The target is an OmdA domain containing protein from Actinomycetes.

Target sequence: MTGDDALLLPDAAAWRAWLAGHHDSARDVWLLIAKKNSGATTVTIDEALDEALCHGWIDSHRRKFDGDHYLQRYSPRARRSPWSSINVARAEALTAAGRMRPAGHAAIETAKATGRWPAQR

Starting nanobody binder, numbered sequentially: EVQLVESGGGLVQPGGSLTLSCAASGFTSSGALTAWYRQAPGKKRELVAFITARGFANYMDSVKGRFTISRDNAKNSVYLQMNSLRAEDTAVYYCAAHNIEEDEASWGQGTLVTVSS

This is the structural model for those sequences.
């Protein structure tokens, strides 16, 4: 990342809106995430991952930014992207809550079809 | 090494406007995310706004709608247009260049903005 796709988003709703408009066209994006106890307010790291999973996206690299924030990268899941048991559990909870979007469902179905969806246990 | 010089600070009345400039020189400057920070007396330095190398602008809520950040690549400069200034905007303003490939930001020396009636 050369600094050309970084966003400062105040909450989960802002991130959800960005994903709704860009999840099928953007290559990646970095979010500025407030560090715990910094006093800064951004979408939280947990909220950001949940919304990403709902749109068929995943987190990856994390980088330093300043004393109050770090940068977290998100990108569309590749067809052969592995799924951790933790992310399977998150995705199942999001589906049960009615939050999973069509692109998120498509990513799950691709993972099942390619043997990337681990059995729970 | 990136060298950053801020200019454009001064005394302005509430409701007034100022344009701050951050002129960069150095080998790694044009591809960087450039941010404006400010430090008011007795407070820690805080992020105000930043612009990515591709020109995407981002703002903290406290300045959104009043401040505009922009980049002029031909002049290797980033600007902060500050409108509808308030007393709480009084601070030393710093620009910083963040290159993700380098772990540390480059910082200017600051320019003072005083908003006072």
């Amino acid at each position: 990342m050369t600094g050309d796709d970084a966003l400062l988003l105040p909450d989960a709703a802002a991130w959800r809106a960005w994903l709704a408009g860009h999840h099928d066209s953007a290559r990646d994006v970095w979010l500025l995430i407030a560090k715990k106890n910094s006093g800064a307010t951004t979408v939280t790291i947990d909220e950001a991952l949940d919304e990403a999973l709902c749109h068929g996206w995943i987190d990856s690299h994390r980088r330093k930014f300043d004393g109050d924030h770090y940068l977290q990268r998100y990108s569309p899941r590749a067809r052969r992207s592995p799924w951790s048991s933790i992310n399977v559990a998150r995705a199942e909870a999001l589906t049960a809550a009615g939050r999973m979007r069509p692109a998120g469902h498509a990513a799950i179905e691709t993972a099942k079809a390619t043997g990337r969806w681990p059995a729970q246990r | 090494e990136v060298q950053l010089v801020e200019s454009g600070g001064g005394l302005v009345q509430p409701g007034g406007s100022l344009t701050l400039s951050c002129a960069a020189s150095g080998f790694t400057s044009s591809g960087a995310l450039t941010a404006w920070y400010r430090q008011a007396p007795g407070k820690k330095r805080e992020l105000v706004a930043f612009i990515t190398a591709r020109g995407f602008a981002n703002y903290m809520d406290s300045v959104k709608g009043r401040f505009t950040i922009s980049r002029d690549n031909a002049k290797n400069s980033v600007y902060l247009q500050m409108n509808s200034l308030r007393a709480e905007d009084t601070a030393v303003y710093y620009c910083a260049a963040h290159n993700i490939e380098e772990d540390e930001a480059s910082w200017g020396q600051g320019t003072l903005v005083t908003v006072s009636s």

All structures and binding effects here are computed predictions, and experiments might disagree.

## Design 1

Binder Asn58 hydrogen-bonds to the backbone of target Ala6 and Leu8, and binder His98 to that of target Phe65. What do N58L and H98I do?

Prediction: The design scores far below the starting sequence, which remains the reference, the best design so far. No reliable pose emerges. Neither new side chain can hydrogen-bond, but which substitution matters is unclear.

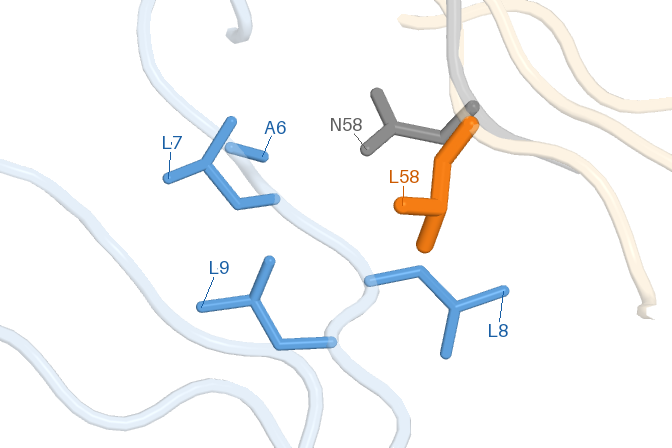
N58L overlaid on the earlier pose near target Ala6 to Leu9, with the old side chain gray, the new orange and target residues blue. The close-ups each come from a single predicted structure, whose polar contacts are dashed; only those that persist from model to model count as bonds in the text.

## Design 2

Binder Gly31 grazes target Thr2, while binder Phe50 rests against target Ala6, Leu8 and Leu32. How do G31N and F50V fare?

Prediction: They are expected to hurt greatly, and the binder cannot be placed with confidence. Valine may be too small for this hydrophobic patch.

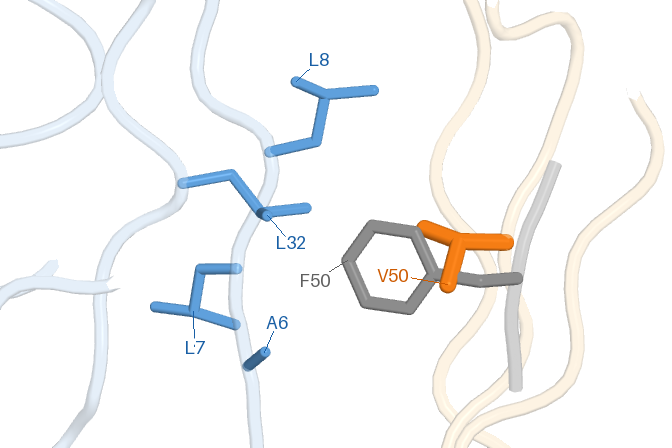
F50V beside target Ala6, Leu8 and Leu32.

## Design 3

Binder Gly31 only brushes target Thr2, and binder Glu102 has no lasting contact. What about G31A with E102R?

Prediction: This design scores above the reference and replaces it, carrying both substitutions forward. Neither new residue steadily touches the target, although binder Thr52 now meets target Asp5. The contacts do not clearly explain the gain.

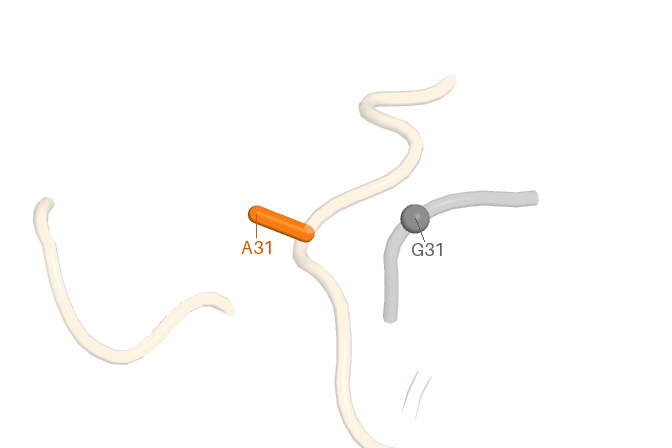
G31A, with no target residue close enough to draw.

## Design 4

Binder Phe50 and Asn58 both touch target Ala6 and Leu8. What follows from F50M and N58E?

Prediction: The pair scores far below the reference. Met50 still covers the patch, but Glu58 touches only target Leu8, and binder Ile100 loses target Arg63. A negative charge beside a hydrophobic surface may be costly, as may losing the aromatic ring.

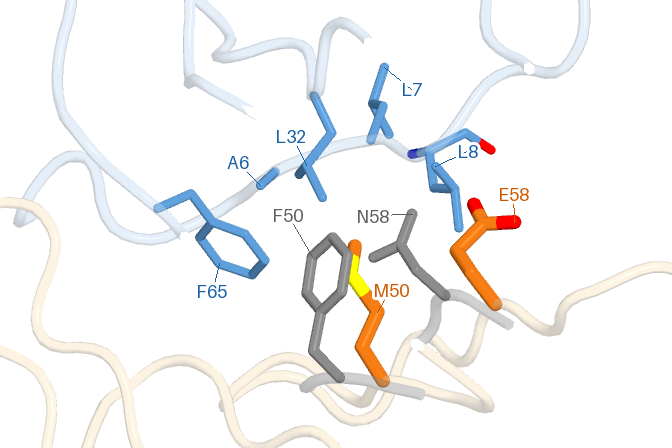
F50M and N58E near target Ala6, Leu8 and Leu32.

## Design 5

Binder Leu33 leans on target Phe65, while binder Ala53 has no regular partner. Do L33M and A53S make a difference?

Prediction: They are expected to hurt. Met33 adds target Ala6 and Ser53 skims target Gly3 and Asp4, but binder Asn58 loses target Leu7. Methionine's flexibility may offset its added contact.

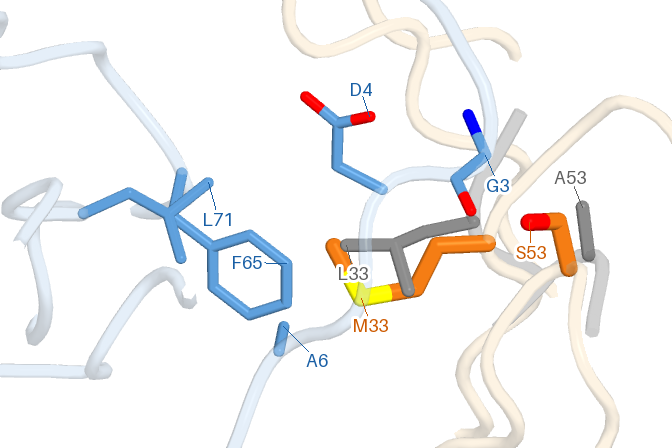
L33M and A53S with target Gly3, Asp4, Ala6 and Phe65.

## Design 6

Binder Thr52 sits against target Asp5 and Ala6, and binder Asn58 along target Ala6 to Leu8. What happens with T52Y and N58Y?

Prediction: The result scores far below the reference and lacks a dependable pose. Two added rings may crowd this target strand.

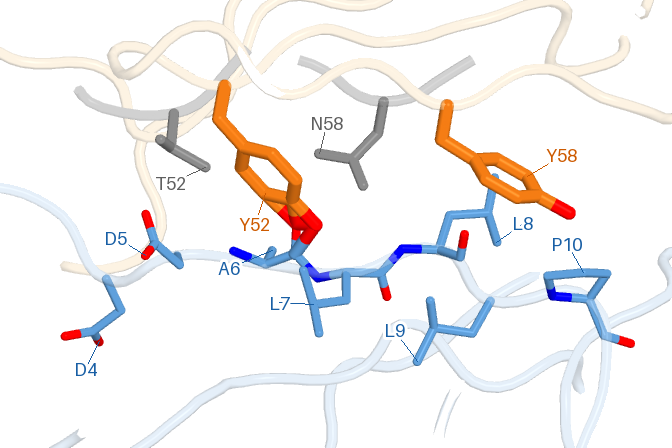
T52Y and N58Y along target Asp4 to Pro10.

## Design 7

Binder Leu33 contacts target Phe65, and binder Arg54 lightly touches target Asp4 and Asp5. How do L33F and R54Q compare?

Prediction: These substitutions are expected to hurt badly. Phe33 trades target Phe65 for Ala6, while Gln54 meets target Gly3 and Asp5. Losing both the Phe65 contact and a positive charge near acidic residues could explain it.

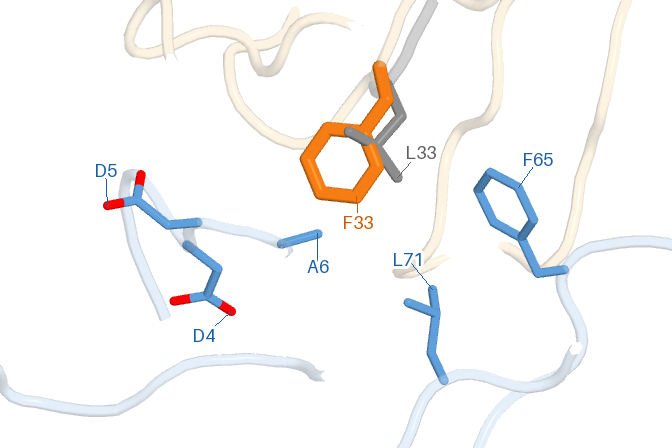
L33F near target Ala6, Phe65 and Leu71.

## Design 8

Binder Phe50 covers target Ala6, Leu8 and Leu32, next to the backbone bonds of binder Asn58. What do F50W and N58Y bring?

Prediction: This design scores far below the reference, with no convincing placement. Tryptophan may overfill the space phenylalanine occupies.

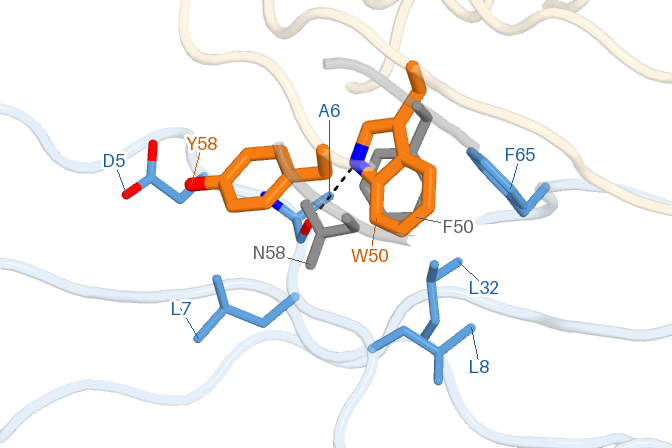
F50W and N58Y beside target Ala6, Leu8 and Leu32.

## Design 9

Binder Arg54 grazes target Asp4 and Asp5, as binder Tyr59 does target Leu8. What is the effect of R54Y and Y59M?

Prediction: Together they are expected to hurt considerably. Tyr54 lies against target Met1, Thr2 and Gly3, while Met59 hardly reaches target Leu8. The new packing may not compensate for arginine's attraction to the aspartates.

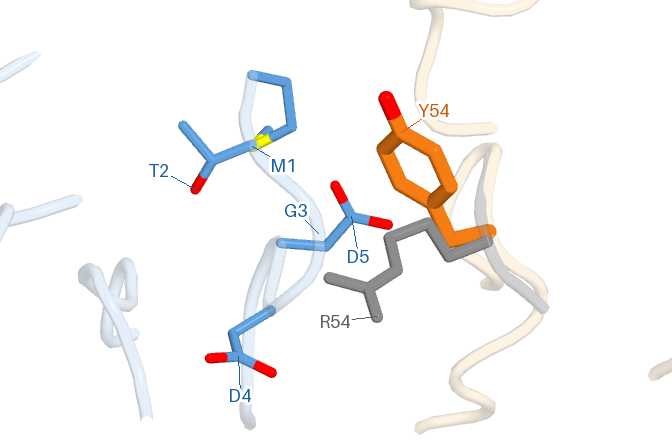
R54Y with target Met1 to Asp5.

## Design 10

Binder Phe50 and Asn58 share target Ala6 and Leu8 as partners. How does F50W fare alongside N58I?

Prediction: It scores far below the reference, and the pose is uncertain. Trp50 recurs from design 8, suggesting a size limit, though it is never tested alone.

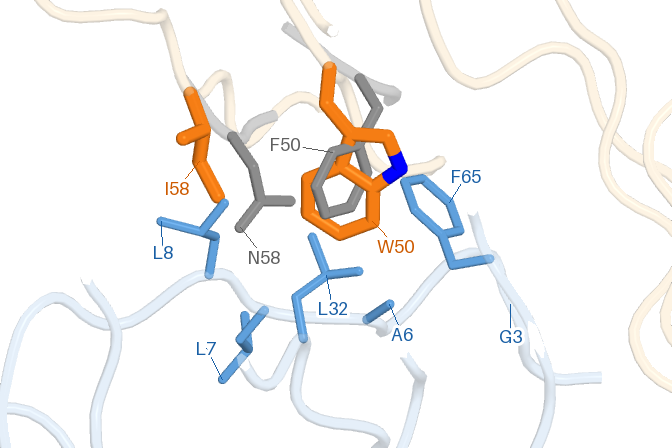
F50W and N58I near target Ala6, Leu8 and Leu32.

## Design 11

Binder Phe50 faces target Ala6, Leu8 and Leu32. Binder Asp103 touches target Arg63 and hydrogen-bonds to the backbone of target Lys64. What about F50R with D103W?

Prediction: The pair is expected to hurt severely, leaving no trustworthy pose. Charge probably suits the hydrophobic patch poorly, and tryptophan cannot accept a hydrogen bond as aspartate can.

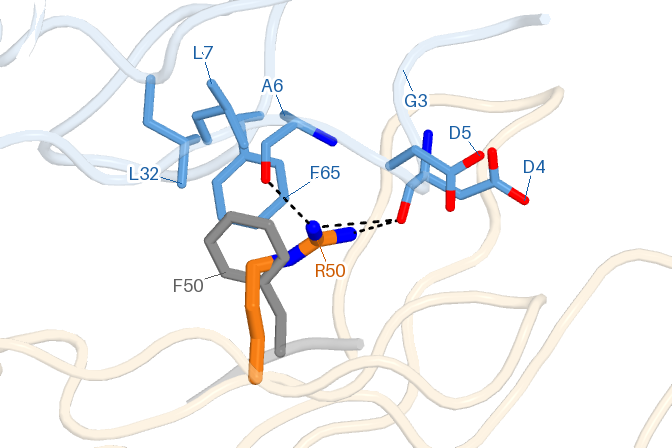
F50R among target Ala6, Leu7, Leu32 and Phe65.

## Design 12

Binder His98 and Asp103 hydrogen-bond to the target backbone at Phe65 and Lys64, respectively. What do H98F and D103I change?

Prediction: The design scores far below the reference. Phe98 and Ile103 still touch those partners, but both bonds disappear. Covering backbone polar groups without pairing them is a plausible cost.

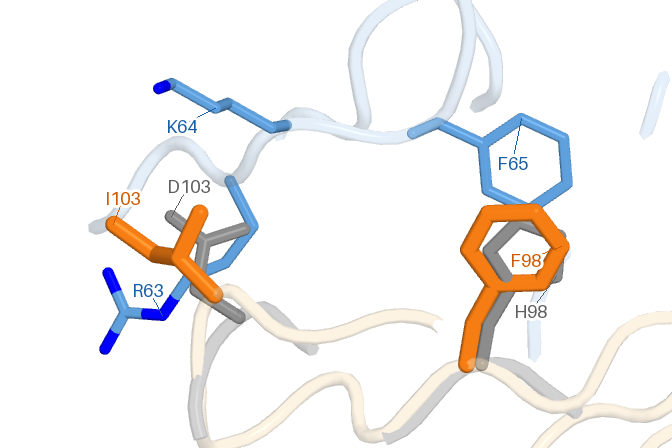
H98F and D103I along target Arg63, Lys64 and Phe65.

## Design 13

Binder Leu33 rests on target Phe65, and binder Asp103 on target Arg63 and Lys64. How do L33I and D103E perform?

Prediction: They are expected to help, and both enter the reference. Ile33 touches target Ala6 as well as Phe65, Glu103 keeps aspartate's contacts and backbone bond, and binder Glu101 gains a salt bridge to target Arg63. Some contacts elsewhere lapse, but similar chemistry in a different shape may fit better.

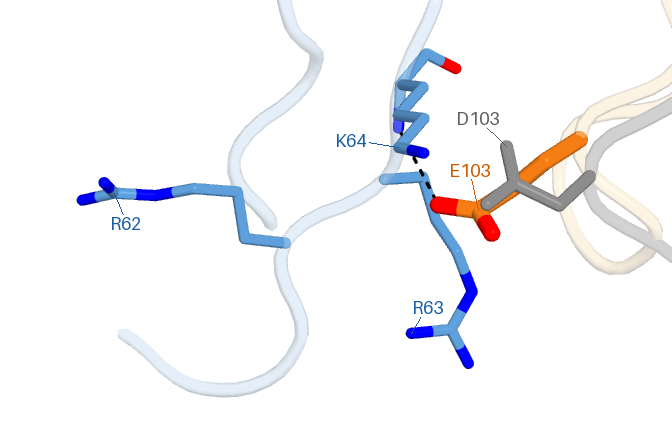
D103E beside target Arg62, Arg63 and Lys64.

## Design 14

Binder Ala32 just reaches target Asp4, and binder Phe56 lies against target Asp5. What comes of A32Y and F56I?

Prediction: The design scores about level with the reference, which stays. Tyr32 finds no steady partner, while Ile56 keeps the Asp5 contact, suggesting that a ring is unnecessary there.

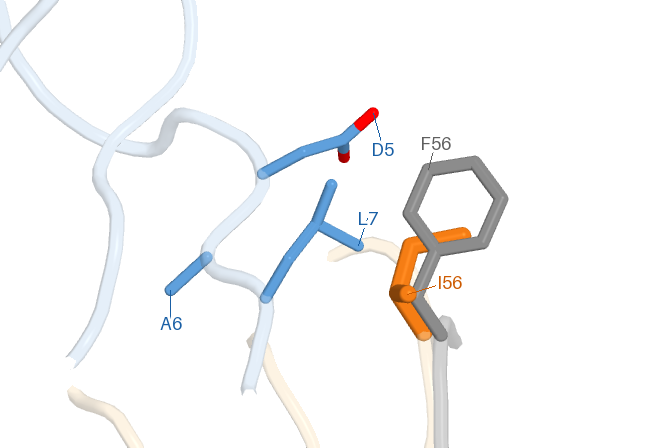
F56I near target Asp5, Ala6 and Leu7.

## Design 15

Binder Ser29 makes no consistent contact, whereas binder Phe56 meets target Asp5. What happens with S29I and F56A?

Prediction: This combination scores below the reference. Neither new residue holds a contact, and binder Arg54 loses a salt bridge to target Asp5 while nearing the like-charged target Arg27. A looser hold on Asp5 may be responsible.

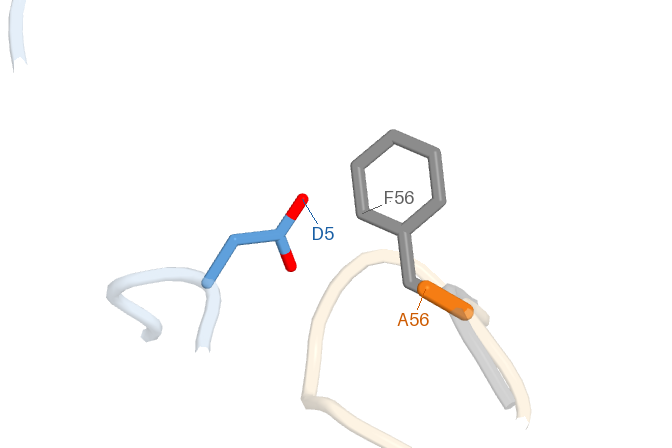
F56A with target Asp5.

## Design 16

Binder Phe50 spans target Ala6, Leu8 and Leu32, and binder Glu103 engages target Arg63 and Lys64. How do F50L and E103T fare?

Prediction: They are expected to hurt greatly. Leu50 retains only target Leu32, Thr103 has no stable contact, and binder Thr52 loses target Asp5 and Ala6. Both replacements seem too short.

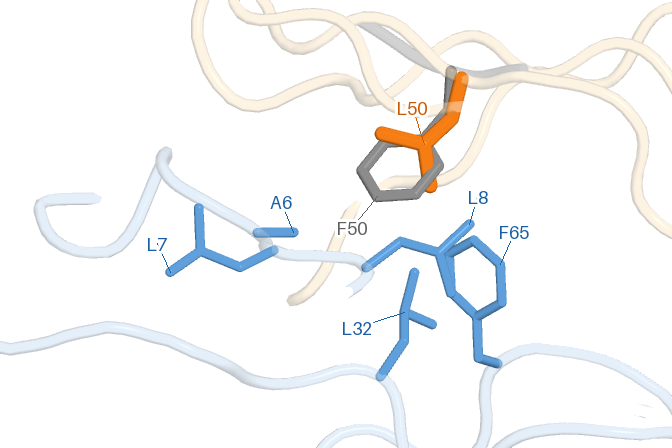
F50L near target Ala6, Leu8 and Leu32.

## Design 17

Binder Phe56 touches target Asp5, while binder Asn58 bonds to the backbone of target Ala6 and Leu8. What do F56T and N58W do?

Prediction: The design scores above the reference and takes its place, keeping both substitutions. Binder Thr56 and Thr52 now hydrogen-bond to target Asp5, and Trp58 rests on target Leu8. Hydroxyls pairing with the carboxylate, plus a broad ring against leucine, may outweigh the lost backbone bonds.

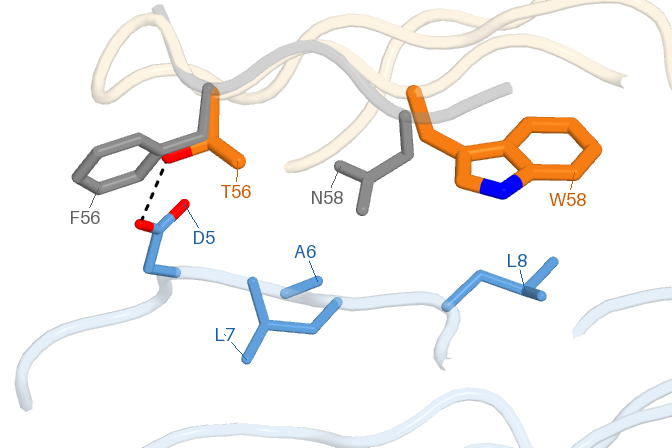
F56T and N58W along target Asp5 to Leu8.

## Design 18

Binder Ile33 contacts target Ala6, Phe65 and Leu71, and binder Ile100 contacts target Trp30, Arg63 and Leu71. What about I33W with I100Y?

Prediction: The pair is expected to hurt badly, and no credible pose results. Two large rings probably crowd the space around target Leu71.

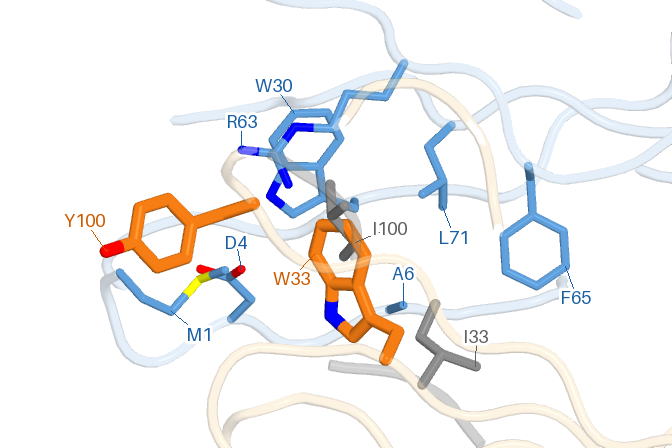
I33W and I100Y among target Trp30, Arg63, Phe65 and Leu71.

## Design 19

Binder Arg54 lies against target Asp5, and binder Glu101 touches target Met1 near the like-charged target Asp4. What follows from R54T and E101D?

Prediction: The result scores far below the reference. Thr54 hydrogen-bonds to target Asp5, but Asp101 has no lasting contact, and binder Glu103 loses target Arg63 and its bond to target Lys64. Those losses, or removing the positive charge, could account for the drop.

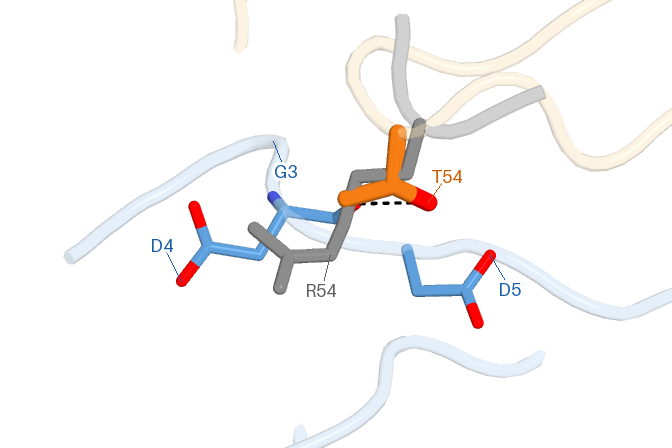
R54T beside target Gly3, Asp4 and Asp5.

## What the predictions favor

Design 17 is the best overall. It carries G31A, L33I, F56T, N58W, E102R and D103E, scores far above the start and has a confidently predicted interface.

Final sequence: EVQLVESGGGLVQPGGSLTLSCAASGFTSSAAITAWYRQAPGKKRELVAFITARGTAWYMDSVKGRFTISRDNAKNSVYLQMNSLRAEDTAVYYCAAHNIEREEASWGQGTLVTVSS

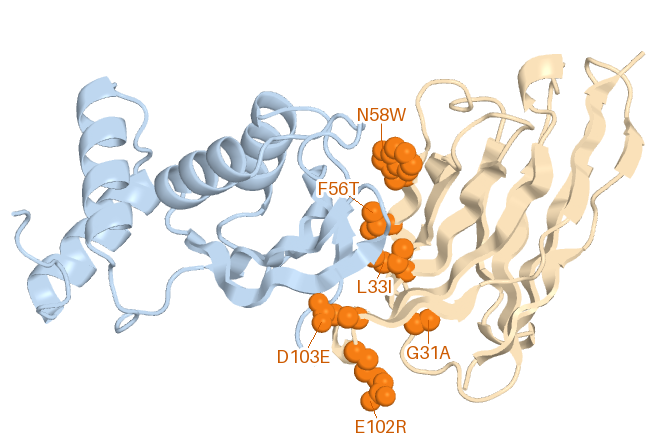
The final complex, with the target pale blue, the binder pale orange and substituted side chains as orange spheres.

The predictions favor a closely fitted hydrophobic center: binder Phe50 on target Leu8 and Leu32, binder Ile33 on target Ala6, Phe65 and Leu71, and binder Ile100 on target Trp30, Arg63 and Leu71. Binder Trp58 also suits target Leu8, at least alongside Thr56.

Around this center they favor polar partners. Binder Thr52 and Thr56 offer hydroxyls to target Asp5, with binder Arg54 supplying positive charge. Binder His98 sits on target Phe65, and an acidic residue at binder position 103 bonds to the backbone of target Lys64. In the binder framework, Tyr37 hydrogen-bonds to target Asp66 and Lys44 pairs with target Asp68, though neither is varied.

The predictions argue against replacing binder Phe50 or Arg54, putting large rings at 33 or 100, and making 98 and 103 hydrophobic. Because every design pairs two substitutions, each single-position preference remains an inference.